Side-chain swaps in a minibinder against a Paenibacillus alpha/beta hydrolase

The starting design was a 91-residue minibinder that sat with its first strand paired to a strand of the target, an alpha/beta hydrolase family protein from Paenibacillus, and its first helix against the adjoining surface. None of the binders described here was made or assayed, and all structures and outcomes were computed.

Target sequence: MDNIPEQWPVLIYCRGGLGSYGGVNTVWLEQFVQKGYIVFAPSYRGNEGGEGRDEYGGRDAEDVHAAYRLVHRLPFADSTRISLMGFSRGAINAVHTATVYNEGPDKVHKLVLWSGVADVERTYHERTDLRRTLKRVLGGSPRAVPEAYLARSPLSNANKLSCPVLIMHGTSDTQVNYSHGTRMYHWLKRGGANVTFHAYGGQDHHFHQRIHEAAVNNMFDWLTAP

Starting design: MKKYSIEEGEELFKKAFEIVLEAEMSGKKLKEHELVFDPKNIMFIVLMALRDKDGKPAIYLFIVQRNGNINVIIMSEKGEKIYFFKAEEIQ

Predicted complex (target, then binder):
């Protein structure tokens, strides 16, 4: 074997969306892997033919926990630098995992929240197209089952995070309002967390290509920094 | 038909990874294949930036399915190599 394996940092990509994975689009993963990271992209239960039900941050978060435990054993993985990035709804599962692994030798190294949901009740009100699905998977509206929405919300669990956090958000995001990013930032900052905020002016939920490329570069500069 | 746990899928991934890496490093030829996966059946995807047998950069992409089958795509400046492993063949 001429290539001697090195230990590389790992990025667990927690995808957005509800339901199925939405087809194989590896463009983001390919961009990430070229930064010298092992990239691991788990599916969620109740999606892509998996058993069980996607609970929007319920038992589906356990699939990310399982992924987190498994990546420590990957060949070439530097188990001291396993980070998560949650995009959109994927921020829910990324935060949940980082709150579970917030101390000890298997502590999450860094956490990135990219256009991330912070407040599931606000998502319910902002995304009228998702209300029926959210009621079905959470067991009701926010008025009927407020604890289900609260328990899933990254904002409600922010005080349990202990790793450095990067928040990236477009100021004109029409799917996950910019206030999700700013409220998460202020809550973490007020609590004394190591939190950084990258605002992308004029950008919607998905950034224009050139801004997206810059955001990826900025994210990995932050991830790789000591 | 058969459904694999994520832990079983990881073990299959490790075996496929060893087969592909050994072939690339030793020059052993593996039979190439078309992409054979159903996006609805993906369990997880792994990407690694490694080197090919000539020491040139290559991206290794593994698509592990819930039935334990795995596509491997090696992407380099010279193009792509695509392999397919049935779970039964690599256990």
């Amino acid at each position: 074997m001429d290539n001697i394996p090195e230990q590389w940092p790992v990025l667990i990509y927690c995808r957005g969306g509800l339901g199925s994975y939405g087809g194989v689009n590896t463009v983001w993963l390919e961009q990430f892997v070229q930064k010298g990271y092992i990239v691991f992209a788990p599916s969620y239960r109740g999606n892509e033919g998996g058993e069980g039900r996607d609970e929007y941050g319920g038992r589906d978060a356990e699939d990310v926990h399982a992924a987190y435990r498994l990546v420590h054993r990957l060949p070439f993985a530097d188990s001291t630098r396993i980070s998560l990035m949650g995009f959109s709804r994927g921020a829910i599962n990324a935060v949940h995992t980082a709150t579970v692994y917030n101390e000890g030798p298997d502590k999450v190294h860094k956490l990135v929240l990219w256009s991330g949901v912070a407040d599931v009740e606000r998502t319910y009100h902002e995304r009228t197209d998702l209300r029926r699905t959210l009621k079905r998977v959470l067991g009701g509206s926010p008025r009927a089952v407020p604890e289900a929405y609260l328990a899933r919300s990254p904002l409600s669990n922010a005080n349990k995070l202990s790793c450095p956090v990067l928040i990236m958000h477009g100021t004109s995001d029409t799917q996950v309002n910019y206030s999700h990013g700013t409220r998460m930032y202020h809550w973490l900052k007020r609590g004394g967390a190591n939190v950084t905020f990258h605002a992308y002016g004029g950008q919607d939920h998905h950034f224009h290509q050139r801004i997206h490329e810059a955001a990826v570069n900025n994210m990995f500069d932050w991830l790789t920094a000591p | 038909m058969k459904k694999y746990s994520i832990e079983e899928g990881e073990e299959l991934f490790k075996k496929a990874f060893e087969i592909v890496l050994e072939a690339e490093m030793s020059g052993k030829k593996l039979k190439e294949h078309e992409l054979v996966f159903d996006p609805k059946n993906i369990m997880f995807i792994v990407l690694m930036a490694l080197r090919d047998k000539d020491g040139k950069p290559a991206i290794y992409l593994f698509i592990v399915q819930r039935n334990g089958n795995i596509n491997v795509i090696i992407m380099s400046e010279k193009g792509e190599k695509i392999y397919f492993f049935k779970a039964e063949e690599i256990q």

Binder residues M43, I45 and L47 formed backbone hydrogen bonds with target S43, A41 and V39, respectively. The binder's first helix laid I6, E10, F13 and F17 along a largely nonpolar target patch comprising A66, L70, L74, P75 and F76. From the second strand, binder I59 reached V33 and Q34 on a target helix. Each design was built on and compared with the reference, meaning the best design up to that point.

The binder was first modified through I59N, and its predicted affinity fell steeply. Isoleucine at this second-strand position had rested against target V33 and Q34, whereas the asparagine design could not be placed reliably on the target. A polar amide was probably a poor partner for the nonpolar V33. The starting design remained the reference.

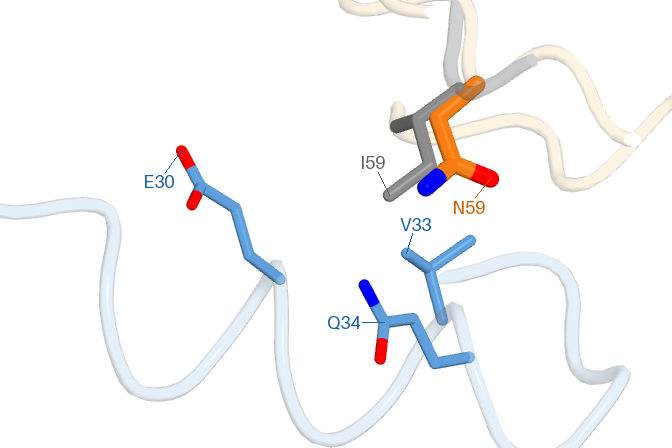
I59N overlaid on the earlier pose near target E30, V33 and Q34, with the old side chain in gray, the new one in orange and target residues in blue. Here and below, any dashes link polar atoms that lie close in one sampled model; the discussion ignores those that don't recur across predictions.

The same position was changed by I59F, and what followed was a severe impairment of predicted binding. Phenylalanine kept the site hydrophobic, yet no dependable binding arrangement emerged. This suggested that the surface at target V33 and Q34 also selected for shape, suiting a branched aliphatic group better than a broad ring. The swap was dropped.

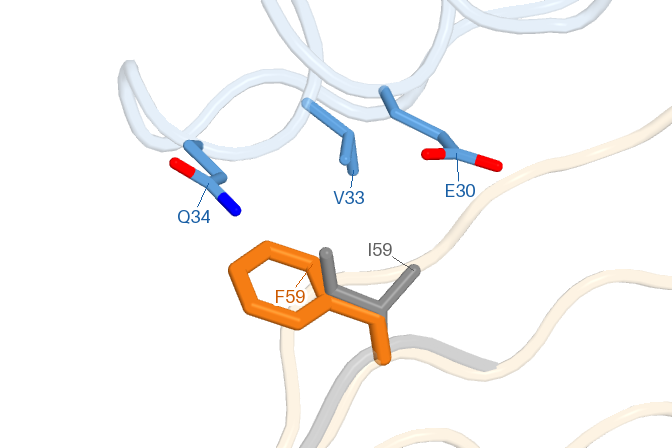
I59F overlaid on the earlier pose, with target E30, V33 and Q34.

P57K was predicted to render the binder more potent than the reference. Proline, also in the second strand, had made no lasting contact with the target, while lysine formed a hydrogen bond to target Q34. Its long, flexible side chain and terminal amine plausibly suited a polar partner beyond proline's reach. This design became the reference.

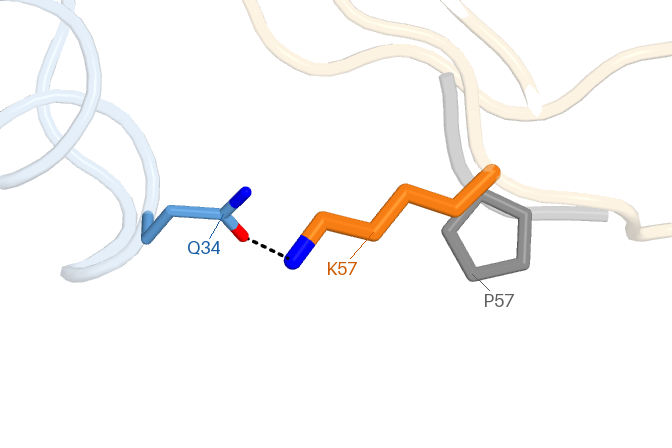
P57K beside target Q34.

The model suggested that E10L left affinity lower than before. In the first helix, glutamate had lain against target L70 and R73 and formed a salt bridge with the arginine. Leucine kept that packing and reached target L74, but could not pair with the charge. Elsewhere, binder E7 met target L70 and binder M48 met target P75, while binder I45 parted from target Y21. The added packing apparently did not repay the lost salt bridge, and the swap was not kept.

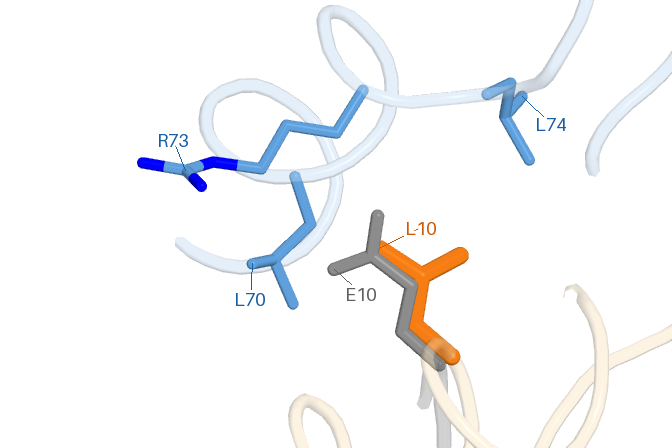
E10L with target L70, R73 and L74.

The main point about L47D was that it greatly weakened the computed interaction. Leucine, in the first strand, had nestled among target L29, E30, V33 and V39 while its backbone bonded to V39. With aspartate, the complex could not be modelled with confidence. A carboxylate would likely be costly to bury among these nonpolar groups, particularly beside the acidic E30. The reference stood.

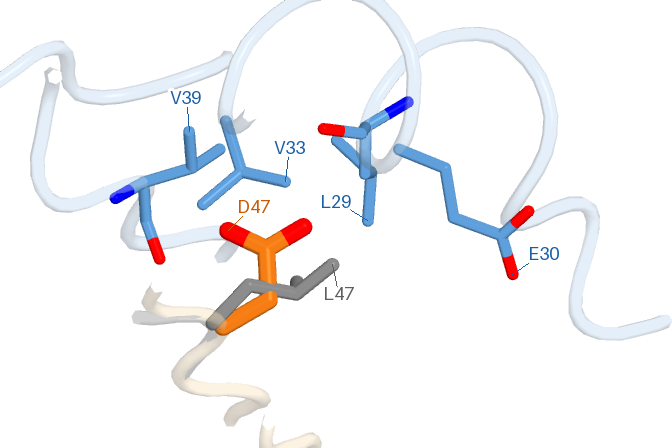
L47D overlaid on the earlier pose, with target L29, E30, V33 and V39.

For I45F+I59S, predicted affinity was sharply diminished versus the reference. First-strand I45 had touched target Y21 and shared a backbone hydrogen bond with target A41, while I59 had covered target V33 and Q34. The new design found no well-defined placement and was discarded. A small polar residue at position 59 may have been enough to cause this, given the earlier results there, but the two effects could not be separated.

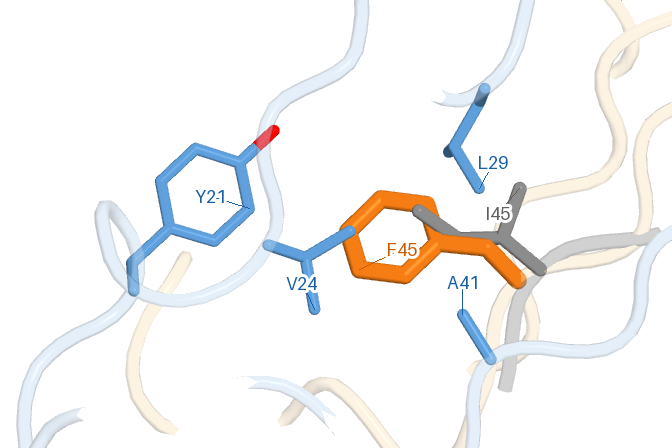
I45F with target Y21, V24, L29 and A41.

With the binder modified through F44M+R51N, its modelled affinity dropped a long way. Both residues lay in the first strand, where F44 had leaned on target F40 and R51 had no persistent partner in this reference. The resulting complex was too uncertain to yield contacts. Loss of the aromatic pairing was a plausible cause, although neither swap was examined alone. Neither was retained.

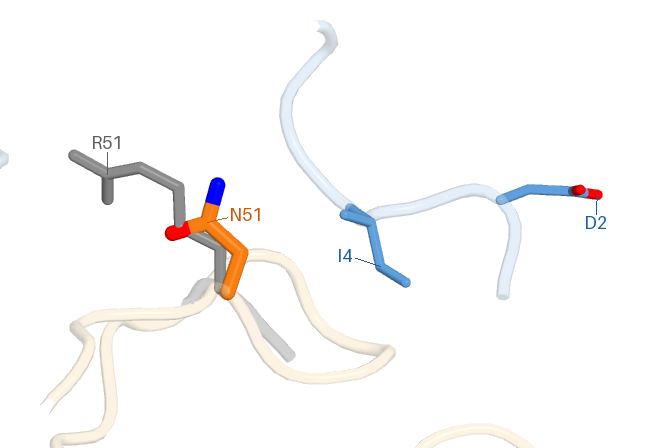
R51N near target D2 and I4.

The binder was next changed by L50M+R51K, and the predicted consequence was a major impairment. At this end of the first strand, L50 had only grazed target W8 and R51 had held no stable contact, yet the design could no longer be positioned with confidence. The contacts did not explain so large a loss from such conservative swaps. The reference was unchanged.

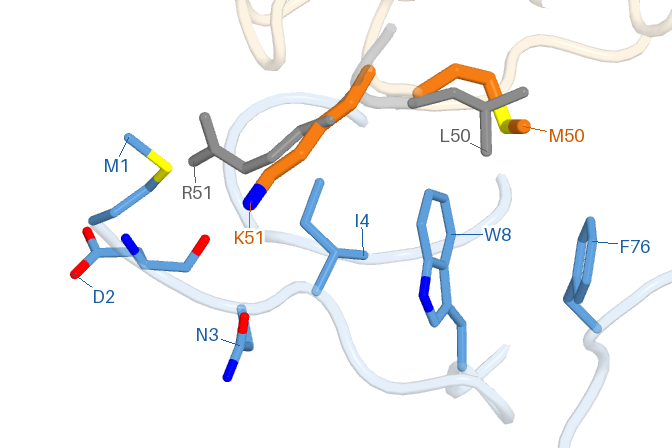
L50M+R51K overlaid on the earlier pose, with target M1, D2, N3, I4, W8 and F76.

I59R rendered the binder far less potent in the predictions. The packing of isoleucine on target V33 and Q34 gave way to an unresolved binding mode, and the swap was rejected. Together with asparagine and phenylalanine, the long, charged arginine supported the inference that this site needed a side chain both compact and nonpolar.

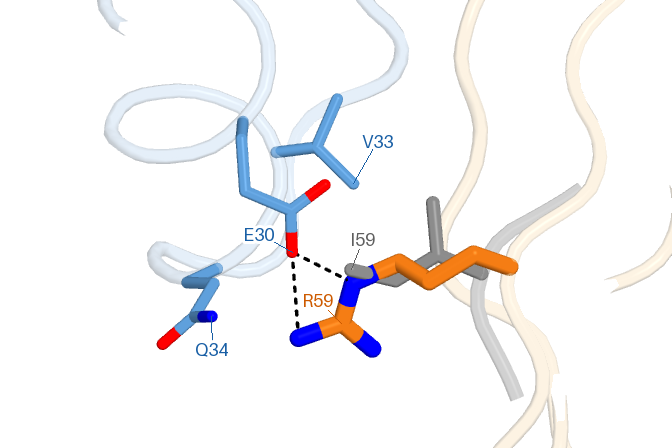
I59R with target E30, V33 and Q34.

The model indicated that L21Y+A49P left affinity much higher than before. In the binder's first helix, L21 had lacked a regular partner, whereas the longer tyrosine reached target F76. In the first strand, A49 had merely brushed target W8 and V33, whereas proline fitted against both and against G36, Y37 and I38. Binder M48 also gained contact with target P75, and binder R51 formed a salt bridge with target E6. The two rings probably filled space left open before, though neither could be credited alone. Both swaps joined P57K in the new reference.

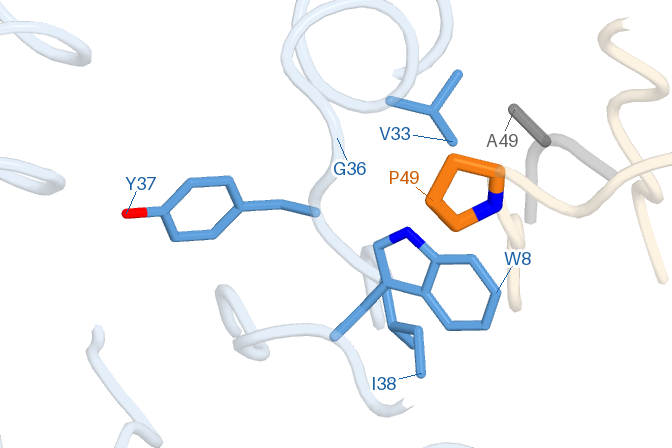
A49P with target W8, V33, G36, Y37 and I38.

The finding for R51K was that it left the predicted interaction essentially alone. Lysine preserved the salt bridge that arginine had made with target E6, so either positive group seemed to serve at this first-strand position. The reference kept arginine.

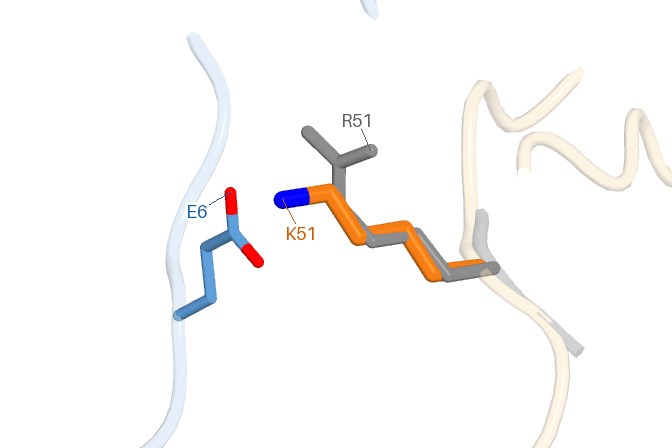
R51K beside target E6.

For E10F, computed affinity was improved over the reference. Glutamate had touched target L70 and paired with R73, whereas phenylalanine lay against target F40, L70, R73 and L74. Binder E11 took over the salt bridge to R73, binder K14 stopped packing against that arginine, and the backbone of binder P49 gained a hydrogen bond to target W8. Leucine, tried in an earlier background, had neither reached F40 nor come with a replacement salt bridge, which may explain the contrast. E10F was carried forward.

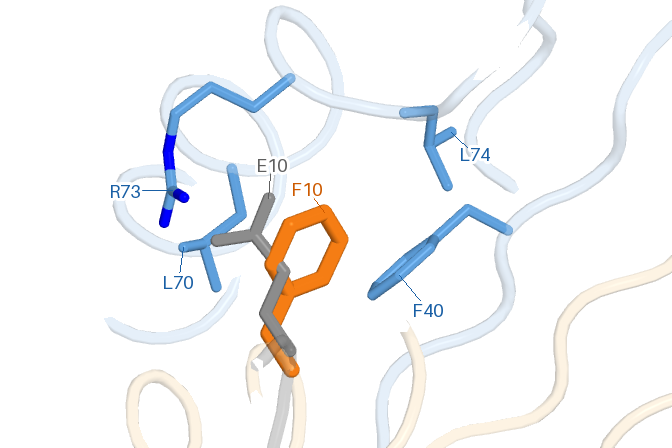
E10F with target F40, L70, R73 and L74.

The binder's loops were modified through P39E+R66K, and its predicted affinity held steady. P39 had rested on target G22, while glutamate only skimmed target Y21 and G22. R66 had hydrogen-bonded to the backbone of target N47 and E48 and lain along E48, G49 and G50, while lysine made only glancing contact with S43 and N47. Binder K40 also lost its backbone bond to target G49. These loop contacts appeared to contribute little net strength, and the reference stayed as it was.

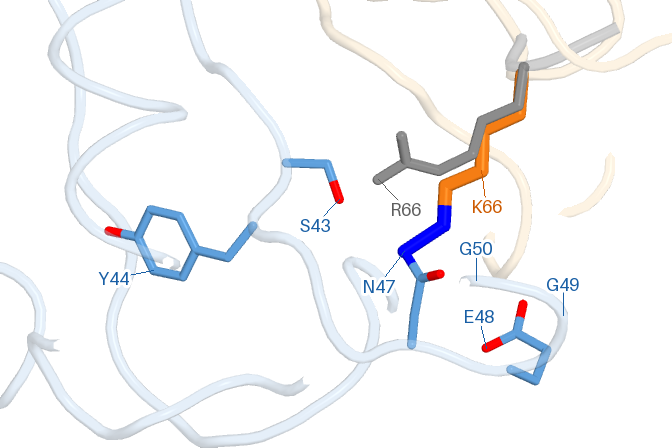
R66K with target S43, Y44, N47, E48, G49 and G50.

The binder was then changed by F10E+I42L, with no net effect on modelled binding. Restoring glutamate gave up the ring's broad packing, kept contact with target L70 and reclaimed the R73 salt bridge from binder E11. Loop residue I42 had made a backbone hydrogen bond to target S43, whereas leucine touched target V24 and E48 and bonded to the E48 backbone. Among other shifts, binder I6 and F44 gained packing against target A66 and L70, respectively. Such gains may have offset the loss of phenylalanine, but I42L was never tried alone. The pair was not adopted.

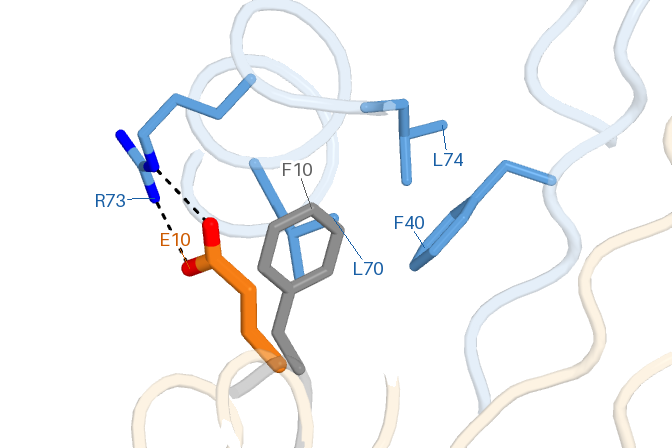
F10E with target F40, L70, R73 and L74.

P39L was predicted to leave the binder about as potent as the reference. Proline's contact with target G22 was replaced by a marginal one between leucine and target E48, and binder R66 gained a hydrogen bond to the backbone of target Y44. The loop position again seemed tolerant, offering little for a larger nonpolar group to bury against. Proline was retained.

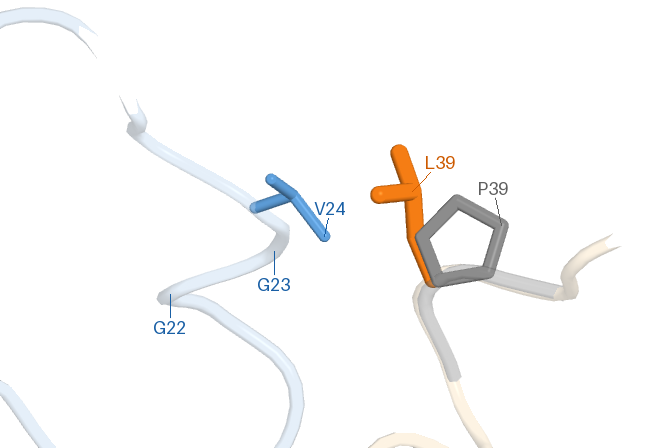
P39L near target G22, G23 and V24.

The model suggested that I42Y left affinity about where it was. In place of isoleucine's backbone bond to target S43, tyrosine bonded to the E48 backbone and lay against target V24, S43 and E48. Binder K3 lost its hydrogen bond to target G49, and binder M43 lost one to target S43. Gains and losses may have cancelled, and the swap was not taken up.

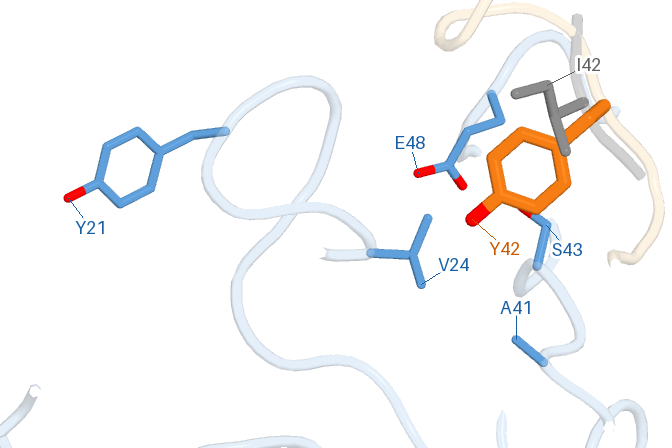
I42Y with target Y21, V24, A41, S43 and E48.

The best design overall carried E10F+L21Y+A49P+P57K. It was predicted to bind far better than the starting design, with a confidently modelled interface.

Final design: MKKYSIEEGFELFKKAFEIVYEAEMSGKKLKEHELVFDPKNIMFIVLMPLRDKDGKKAIYLFIVQRNGNINVIIMSEKGEKIYFFKAEEIQ

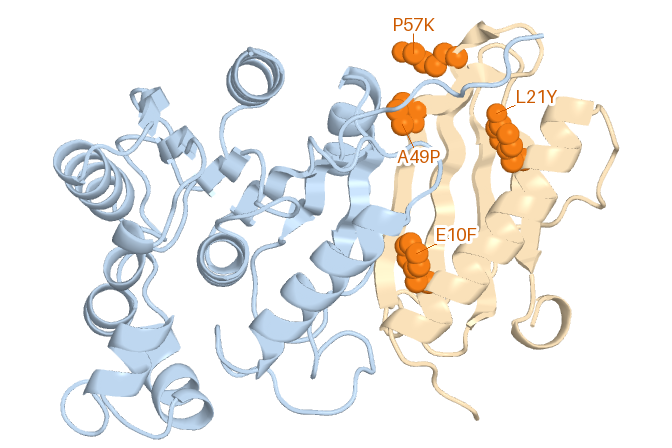
The whole final complex, with the target in pale blue, the binder in pale orange and the side chains that differ from the start as orange spheres.

Overall, the predictions favored a binder whose first strand paired with the target backbone at V39, A41 and S43, flanked by closely fitted nonpolar side chains. Around target V33, they favored leucine at binder position 47 and isoleucine at 59, with lysine at 57 to hydrogen-bond to target Q34. On the patch formed by target F40, L70 and L74, they preferred phenylalanine at binder position 10, with a nearby acidic residue to pair with target R73. Binder P49 and Y21 were favored as a pair, covering the surfaces around target W8 and F76, and in their presence either arginine or lysine at 51 served for target E6.

The predictions disfavored aspartate at binder position 47, polar, charged or aromatic replacements at 59, and leucine at 10. Binder F44, I45 and L50 appeared safest left alone, although each was changed only alongside another swap. Binder loop positions 39, 42 and 66 tolerated the swaps tried, but none of those designs brought a predicted gain.